Mutations at an antibody interface with ribosomal protein L29

A lone tyrosine, set among several arginines, was the only aromatic residue in a mostly helical site on 50S ribosomal protein L29 from a Xanthomonadales bacterium. The binder was an antibody Fv, numbered here sequentially along each chain. All structures, and all gains, losses and ties in affinity, were computed rather than measured.

Target sequence: MKNNVNDAIGRIKQRVNVLQERKEIQKKIRFLQRSMVQVSLGAHPDRPELYKSLRRSLEKARQQLLENKNNNVALRS

Starting Fv: VH: EVQLQQSGAELVKPGSSVKISCKTSGDTFTDYAMNWVKQSHGKSLEWIGNIYPGDDYTRYNQKFKGKATLTVDKSSSTAYIQLNSLTSEDSAVYYCARYGIDYSSGNFTLKQYWGQGTTLTVSS VL: DIVMTQSPASLSASVGDTVTITCRASEFESQLVTWYQQKQGGSPQLLVYAEDFLADAVPSRFSGSGSGTQFSLKINRLQPEDFGTYYCQHLNVETFAFGGGTKLEIK

The predicted pose of the binder on its target:
């Protein structure tokens, strides 16, 4: 009985951590999207390099989101 | 309140040049680029290019290099497009358009402003 | 230069329908895709920016989605005021190309 309850609590805590991490990744994605809009609309030749850096960060964050979603699926099993 | 007021319609002959103006009121003219857009009758929108009034940095759609020249007059908050060597294919409505970012609500908000359009007719 | 291929070119639908308009970018790149509505006789108006951010005062029945090279604008429960022409546009640091447009007409 207690070992089964502790196992269930442990699985719930792991799922909560995955979901909280997901929210933080999603916040980062939204911030990067807004930053890229601001850079695209702003002036100055240096903006292309900043845009490319933000784009790479956005691609990485989107990959992290995909991996986080895959981890949540694995935890359900 | 941001407003973009364009100069009036133009009827011109092939081979001539024309200069269309776009006067800005209600925001800081130097903060964001002024974009120019062509719309031929019954056709889609085409981005011509933009100009950053703060340092006159310009970008052009390759299709319009040599055809269009973008300039600004900061003292009058006015942007211009000059179109050269006009042909009937240059007949269109020309828009100026500007983005702005508004932080006053505590969040990032994208705003966009368009001029009323300027009709150019090139006729022999 | 990046080309935005928009489809369909025209679409007939009834009030209350749900419709989807698509754009494809010619190159894989994280694009900032923006959607516009143009009613007859008017200037284009901003609907959606950066794929899925809804512009101010735009009804929530409009939504954008997509990434990579594929982008969509969805309109739920069409209203009479939604008929007009819709354009996508990419925003990158090199060019700001428009799609060819989608004319949405009353069936």
């Amino acid at each position: 009985m207690k070992n089964n309850v502790n196992d269930a609590i442990g699985r719930i805590k792991q799922r909560v951590n995955v979901l909280q991490e997901r929210k933080e990744i999603q916040k980062k994605i939204r911030f990067l999207q807004r930053s890229m809009v601001q850079v695209s609309l702003g002036a100055h030749p240096d903006r292309p390099e900043l845009y490319k850096s933000l784009r790479r960060s956005l691609e990485k964050a989107r990959q992290q989101l995909l991996e986080n979603k895959n981890n949540n699926v694995a935890l359900r099993s | 309140e941001v407003q973009l007021q364009q100069s009036g319609a133009e009827l011109v002959k092939p081979g001539s040049s024309v200069k269309i103006s776009c006067k800005t009121s209600g925001d800081t003219f130097t903060d964001y680029a002024m974009n120019w857009v062509k719309q031929s009758h019954g056709k889609s929108l085409e981005w011509i290019g933009n100009i950053y009034p703060g340092d006159d940095y310009t970008r052009y759609n390759q299709k319009f290099k040599g055809k269009a020249t973008l300039t600004v007059d900061k003292s009058s908050s006015t942007a211009y497009i000059q179109l050269n060597s006009l042909t009937s294919e240059d007949s269109a409505v020309y828009y100026c358009a500007r983005y702005g970012i508004d932080y006053s609500s505590g969040n990032f908000t994208l705003k966009q402003y368009w001029g009323q359009g300027t009709t150019l007719t090139v006729s022999s | 230069d990046i080309v935005m291929t928009q489809s369909p070119a025209s679409l007939s639908a009834s009030v209350g329908d749900t419709v989807t308009i698509t754009c494809r970018a010619s190159e894989f790149e994280s694009q900032l895709v923006t959607w516009y509505q143009q009613k007859q006789g008017g200037s284009p108006q901003l609907l959606v920016y950066a794929e899925d951010f809804l512009a101010d005062a735009v009804p929530s029945r409009f939504s954008g989605s997509g990434s990579g090279t594929q982008f969509s604008l969805k309109i739920n429960r069409l209203q009479p005021e939604d008929f007009g022409t819709y354009y996508c546009q990419h925003l990158n640091v090199e060019t700001f190309a428009f799609g060819g447009g989608t004319k949405l007409e009353i069936k």

In the starting model, light-chain CDR3 met that tyrosine, target Y51, while heavy-chain CDR3 lay against target R34, V37, Q38 and L41. Each variant was compared with its parent, the best design up to that point.

Heavy-chain Y52F with I101Y lowered predicted affinity. In the parent, Y52 in CDR2 touched target A43 and I101 in CDR3 touched target Q38. The variant could not be placed reliably, so the effects of removing a hydroxyl and adding a ring were unresolved.

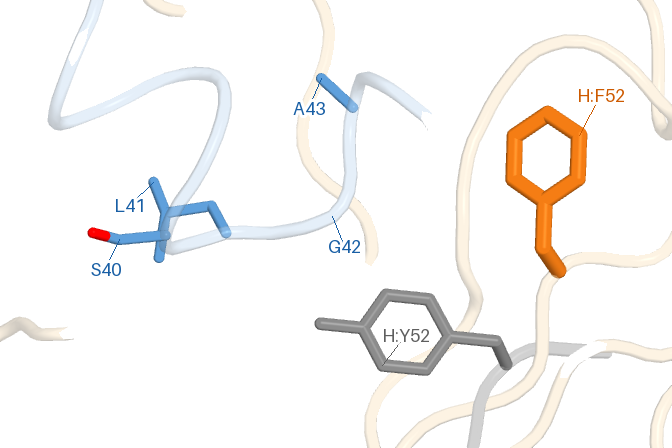
Heavy-chain Y52F near target S40, L41, G42 and A43, with the old side chain gray, the new one orange and target residues blue. In every panel, a dashed line is a polar contact in that particular model; the text goes by what most predictions agree on, which may be fewer bonds.

Predicted affinity was lower for heavy-chain Y52A with F108L. These mutations removed one ring beside target A43 and another that covered target R34, V37 and Q38. Lost packing surface was a plausible cause, although the model was too uncertain to show new contacts.

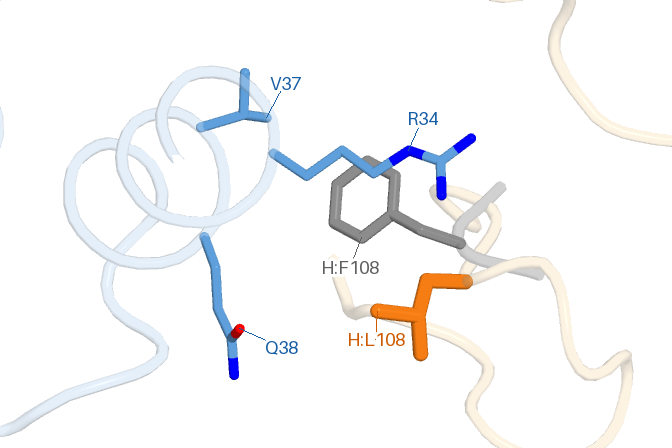
Heavy-chain F108L with target R34, V37 and Q38.

Light-chain S30L with F53D left predicted affinity essentially unchanged, and the parent was retained. L30 in CDR1 traded a hydrogen bond to target E59 for contact with target L58. D53 in CDR2 formed a salt bridge to target R34 but gave up target R30 and Q33. The Fv also shifted, gaining contacts at target G42 and A43 and losing some along the preceding helix, in an apparently even exchange.

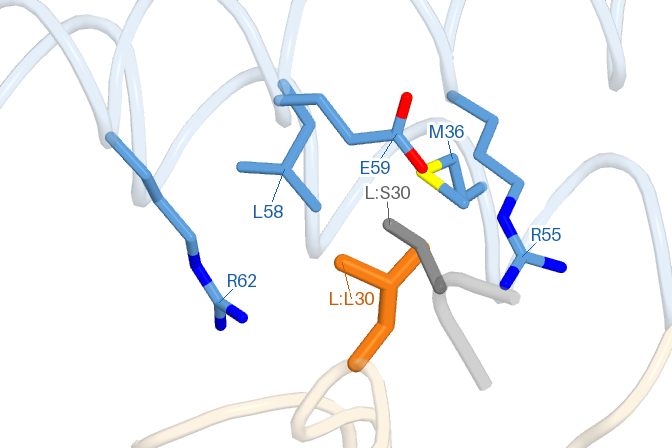
Light-chain S30L with target M36, R55, L58, E59 and R62.

Heavy-chain R59T with light-chain N92Q gave lower predicted affinity. Q92 rested against target Y51, which the asparagine had only grazed. However, the short threonine lost the hydrogen bond from R59 in CDR2 to the target S40 backbone, which may have outweighed that gain.

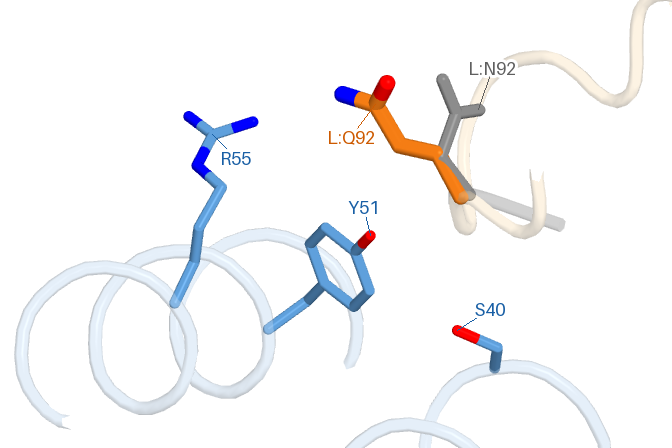
Light-chain N92Q with target S40, Y51 and R55.

Heavy-chain D55N with light-chain V93Y gave higher predicted affinity and became the parent. Heavy-chain residue 55 stayed at the fringe, near target A43. Light-chain residue 93 kept target P48 and Y51 and exchanged R47 for K52. A broad ring suits proline and aromatic surfaces, making Y93 the likelier contributor, though it was not tested alone.

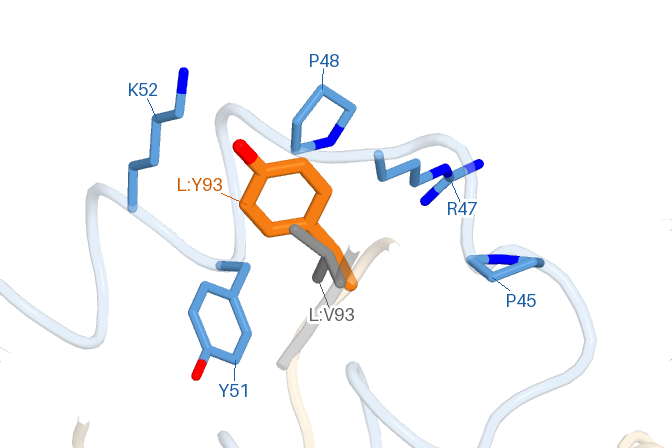
Light-chain V93Y with target P45, R47, P48, Y51 and K52.

With light-chain Y49W and F96S, predicted affinity held about level, and neither was kept. The larger framework residue W49 reached target R34 and V37, whereas S96 in CDR3 lost target L41. Heavy-chain I101 picked up L41, perhaps compensating.

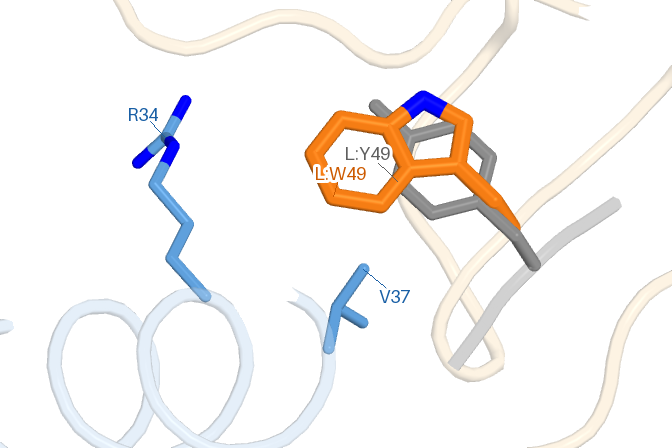
Light-chain Y49W with target R34 and V37.

Heavy-chain F108W with L110W lowered predicted affinity. W110 made firmer contact with target V37, but W108 no longer settled against target R34, V37 and Q38, and heavy-chain I101 lost target Q38. Two tryptophans so close together may have crowded CDR3.

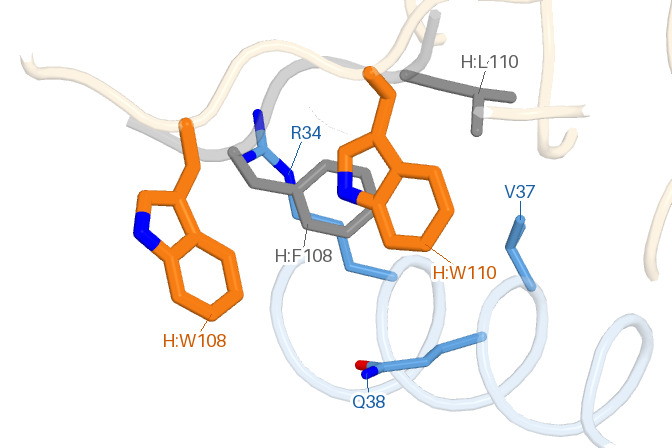
Heavy-chain F108W and L110W with target R34, V37 and Q38, the old binder overlaid on the new pose.

For heavy-chain F108D with light-chain A50L, predicted affinity was far lower. No dependable complex emerged. The aspartate replaced a ring over nonpolar target V37, and the leucine added bulk where the light-chain backbone hydrogen-bonded to target Q33; either could have been disruptive.

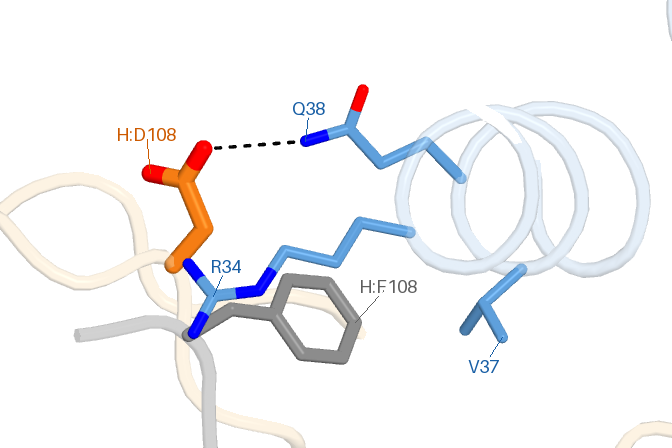
Heavy-chain F108D with target R34, V37 and Q38.

Light-chain Y93F with F96I gave much lower predicted affinity. In the parent, Y93 had covered target P48, Y51 and K52, and F96 had touched target L41. The variant's placement was uncertain, and the earlier contacts did not explain so large a loss from conservative mutations.

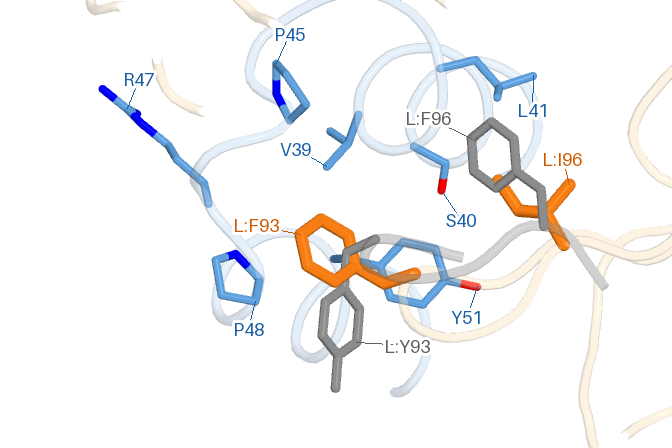
Light-chain Y93F and F96I with target V39, S40, L41, P45, R47, P48 and Y51.

Predicted affinity was higher with heavy-chain I101Y and light-chain L32N, and both were carried forward. Y101 extended from target Q38 to L41. N32 gave up target M36 but hydrogen-bonded to target S40, supplying a polar partner that leucine could not. New bonds also joined heavy-chain Y57 to target R47 and the light-chain L91 backbone to target S40. I101Y had fared differently alongside Y52F, suggesting that its companion mattered.

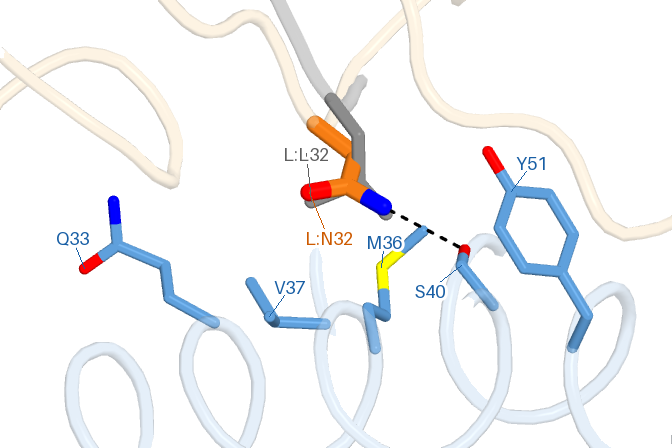
Light-chain L32N with target Q33, M36, V37, S40 and Y51.

Light-chain D52M with N92D resulted in lower predicted affinity. D92 gained a hydrogen bond to target Y51, but uncharged M52 merely touched target R30, losing a salt bridge to it and a hydrogen bond to target Q33. Neighboring light-chain A50 and E51 lost bonds to target Q33 and R62, so a weakened CDR2 network probably dominated.

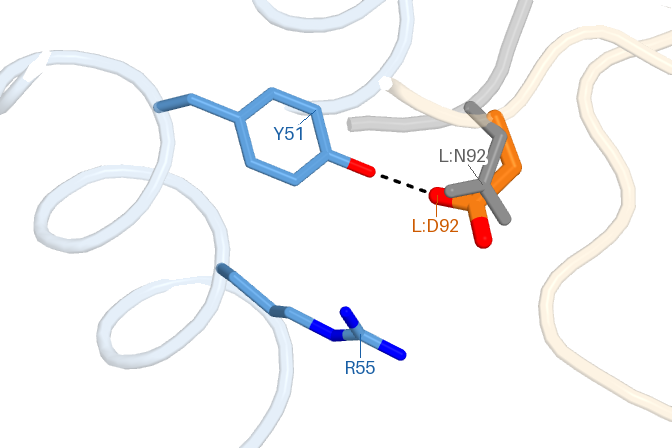
Light-chain N92D with target Y51 and R55, the old binder overlaid on the new pose.

Heavy-chain F108T with light-chain Y93D left predicted affinity far lower. Small polar groups replaced the rings covering target R34, V37 and Q38 and target R47, P48, Y51 and K52. The resulting model was unreliable, consistent with the loss of two broad packing surfaces.

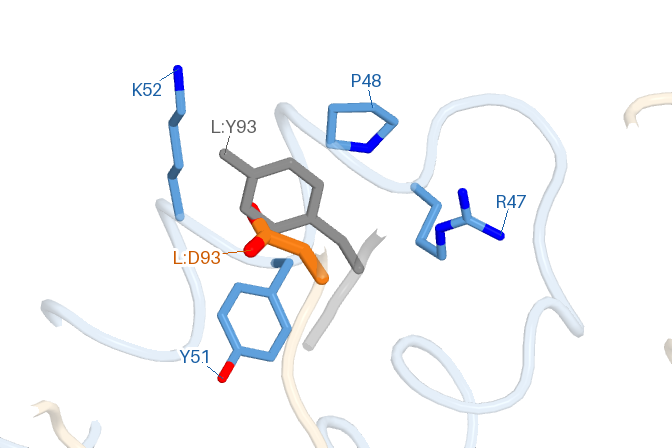
Light-chain Y93D with target R47, P48, Y51 and K52.

Heavy-chain F108W with light-chain Q31R gave higher predicted affinity, and this variant became the parent. With heavy-chain L110 intact, W108 retained the packing against target R34, V37 and Q38 and the backbone bond to R34. R31 lost contact with target M36 and L58 and replaced a hydrogen bond to target R62 with a close approach of like charges, normally unfavorable. The gain may have come from the larger ring or from light-chain E29 and S30, which newly engaged target Y51.

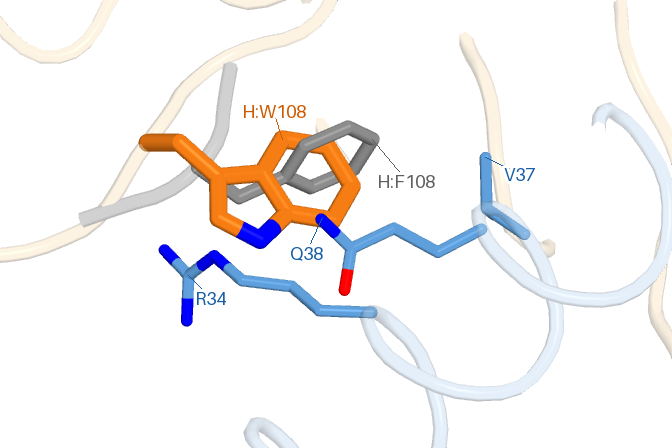
Heavy-chain F108W with target R34, V37 and Q38.

Predicted affinity was much lower for heavy-chain R59E with light-chain Y93M. E59 turned a like-charge pairing with target R47 into a salt bridge, but lost the bond to the target S40 backbone, and heavy-chain Y57 disengaged from R47. M93 lost target K52 and a backbone bond to R47. The new charge pair apparently could not offset these losses.

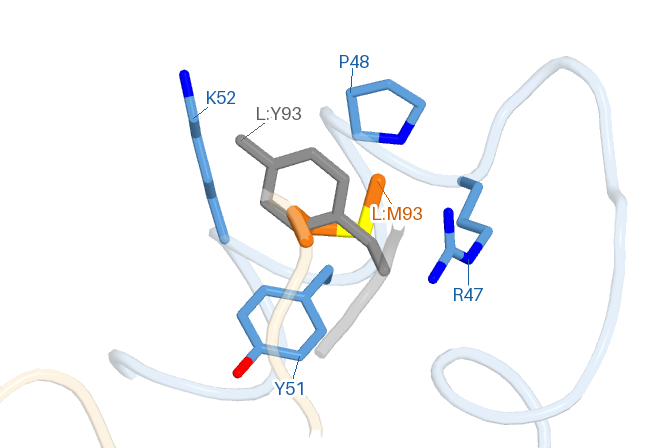
Light-chain Y93M with target R47, P48, Y51 and K52.

Heavy-chain R59Q with light-chain F96K produced far lower predicted affinity. Q59 made no lasting contact, and K96 met target S40 instead of L41. The Fv shifted, separating heavy-chain Y52 and Y57 from target A43. The missing arginine bond and a charge introduced near nonpolar L41 were both possible causes.

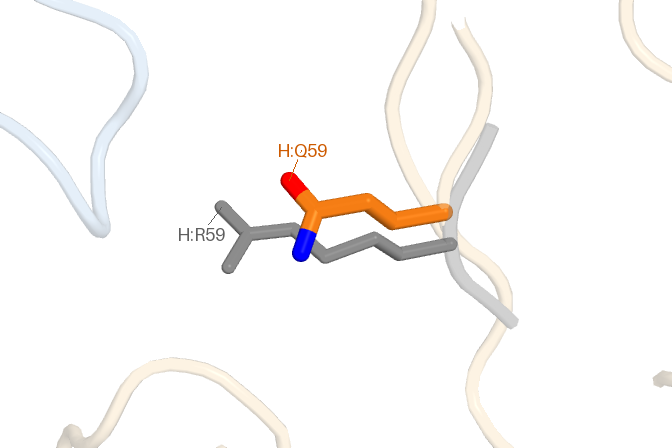
Heavy-chain R59Q, the old binder overlaid on the new pose, with no target residue near enough to draw.

The best design overall combined heavy-chain D55N, I101Y and F108W with light-chain Q31R, L32N and V93Y. Its interface was modelled with confidence, and its predicted affinity was far higher than that of the starting Fv.

Final Fv: VH: EVQLQQSGAELVKPGSSVKISCKTSGDTFTDYAMNWVKQSHGKSLEWIGNIYPGNDYTRYNQKFKGKATLTVDKSSSTAYIQLNSLTSEDSAVYYCARYGYDYSSGNWTLKQYWGQGTTLTVSS VL: DIVMTQSPASLSASVGDTVTITCRASEFESRNVTWYQQKQGGSPQLLVYAEDFLADAVPSRFSGSGSGTQFSLKINRLQPEDFGTYYCQHLNYETFAFGGGTKLEIK

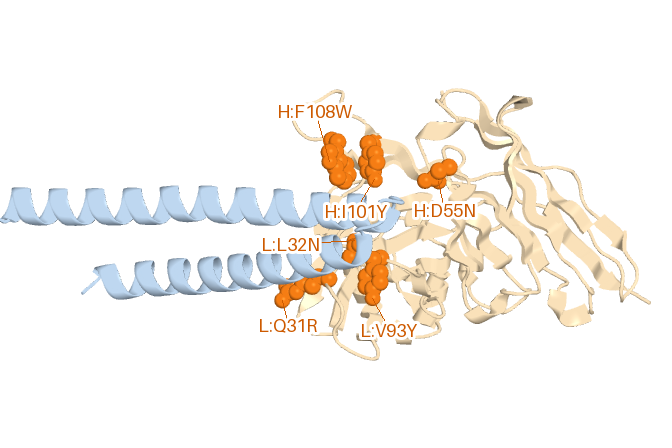
The final complex, with the target pale blue, the binder pale orange and side chains that differ from the start as orange spheres.

Because mutations were paired, preferences at single positions remained inferences. The predictions favored aromatic cover on two target surfaces: heavy-chain W108 and Y101 along R34, V37 and Q38, and light-chain Y93 across R47, P48, Y51 and K52. They also favored hydrogen bonds to target S40 from heavy-chain R59 and light-chain N32, tyrosine at heavy-chain 52 beside target G42 and A43, and acidic light-chain D52 facing target R30.

The predictions argued against small or aliphatic residues at heavy-chain 108, tryptophan at both heavy-chain 108 and 110, and replacing light-chain Y93. Every variant lacking heavy-chain R59 had lower predicted affinity, even one that gained a salt bridge, so on this basic site added negative charge did not appear to make up for lost packing and backbone hydrogen bonds.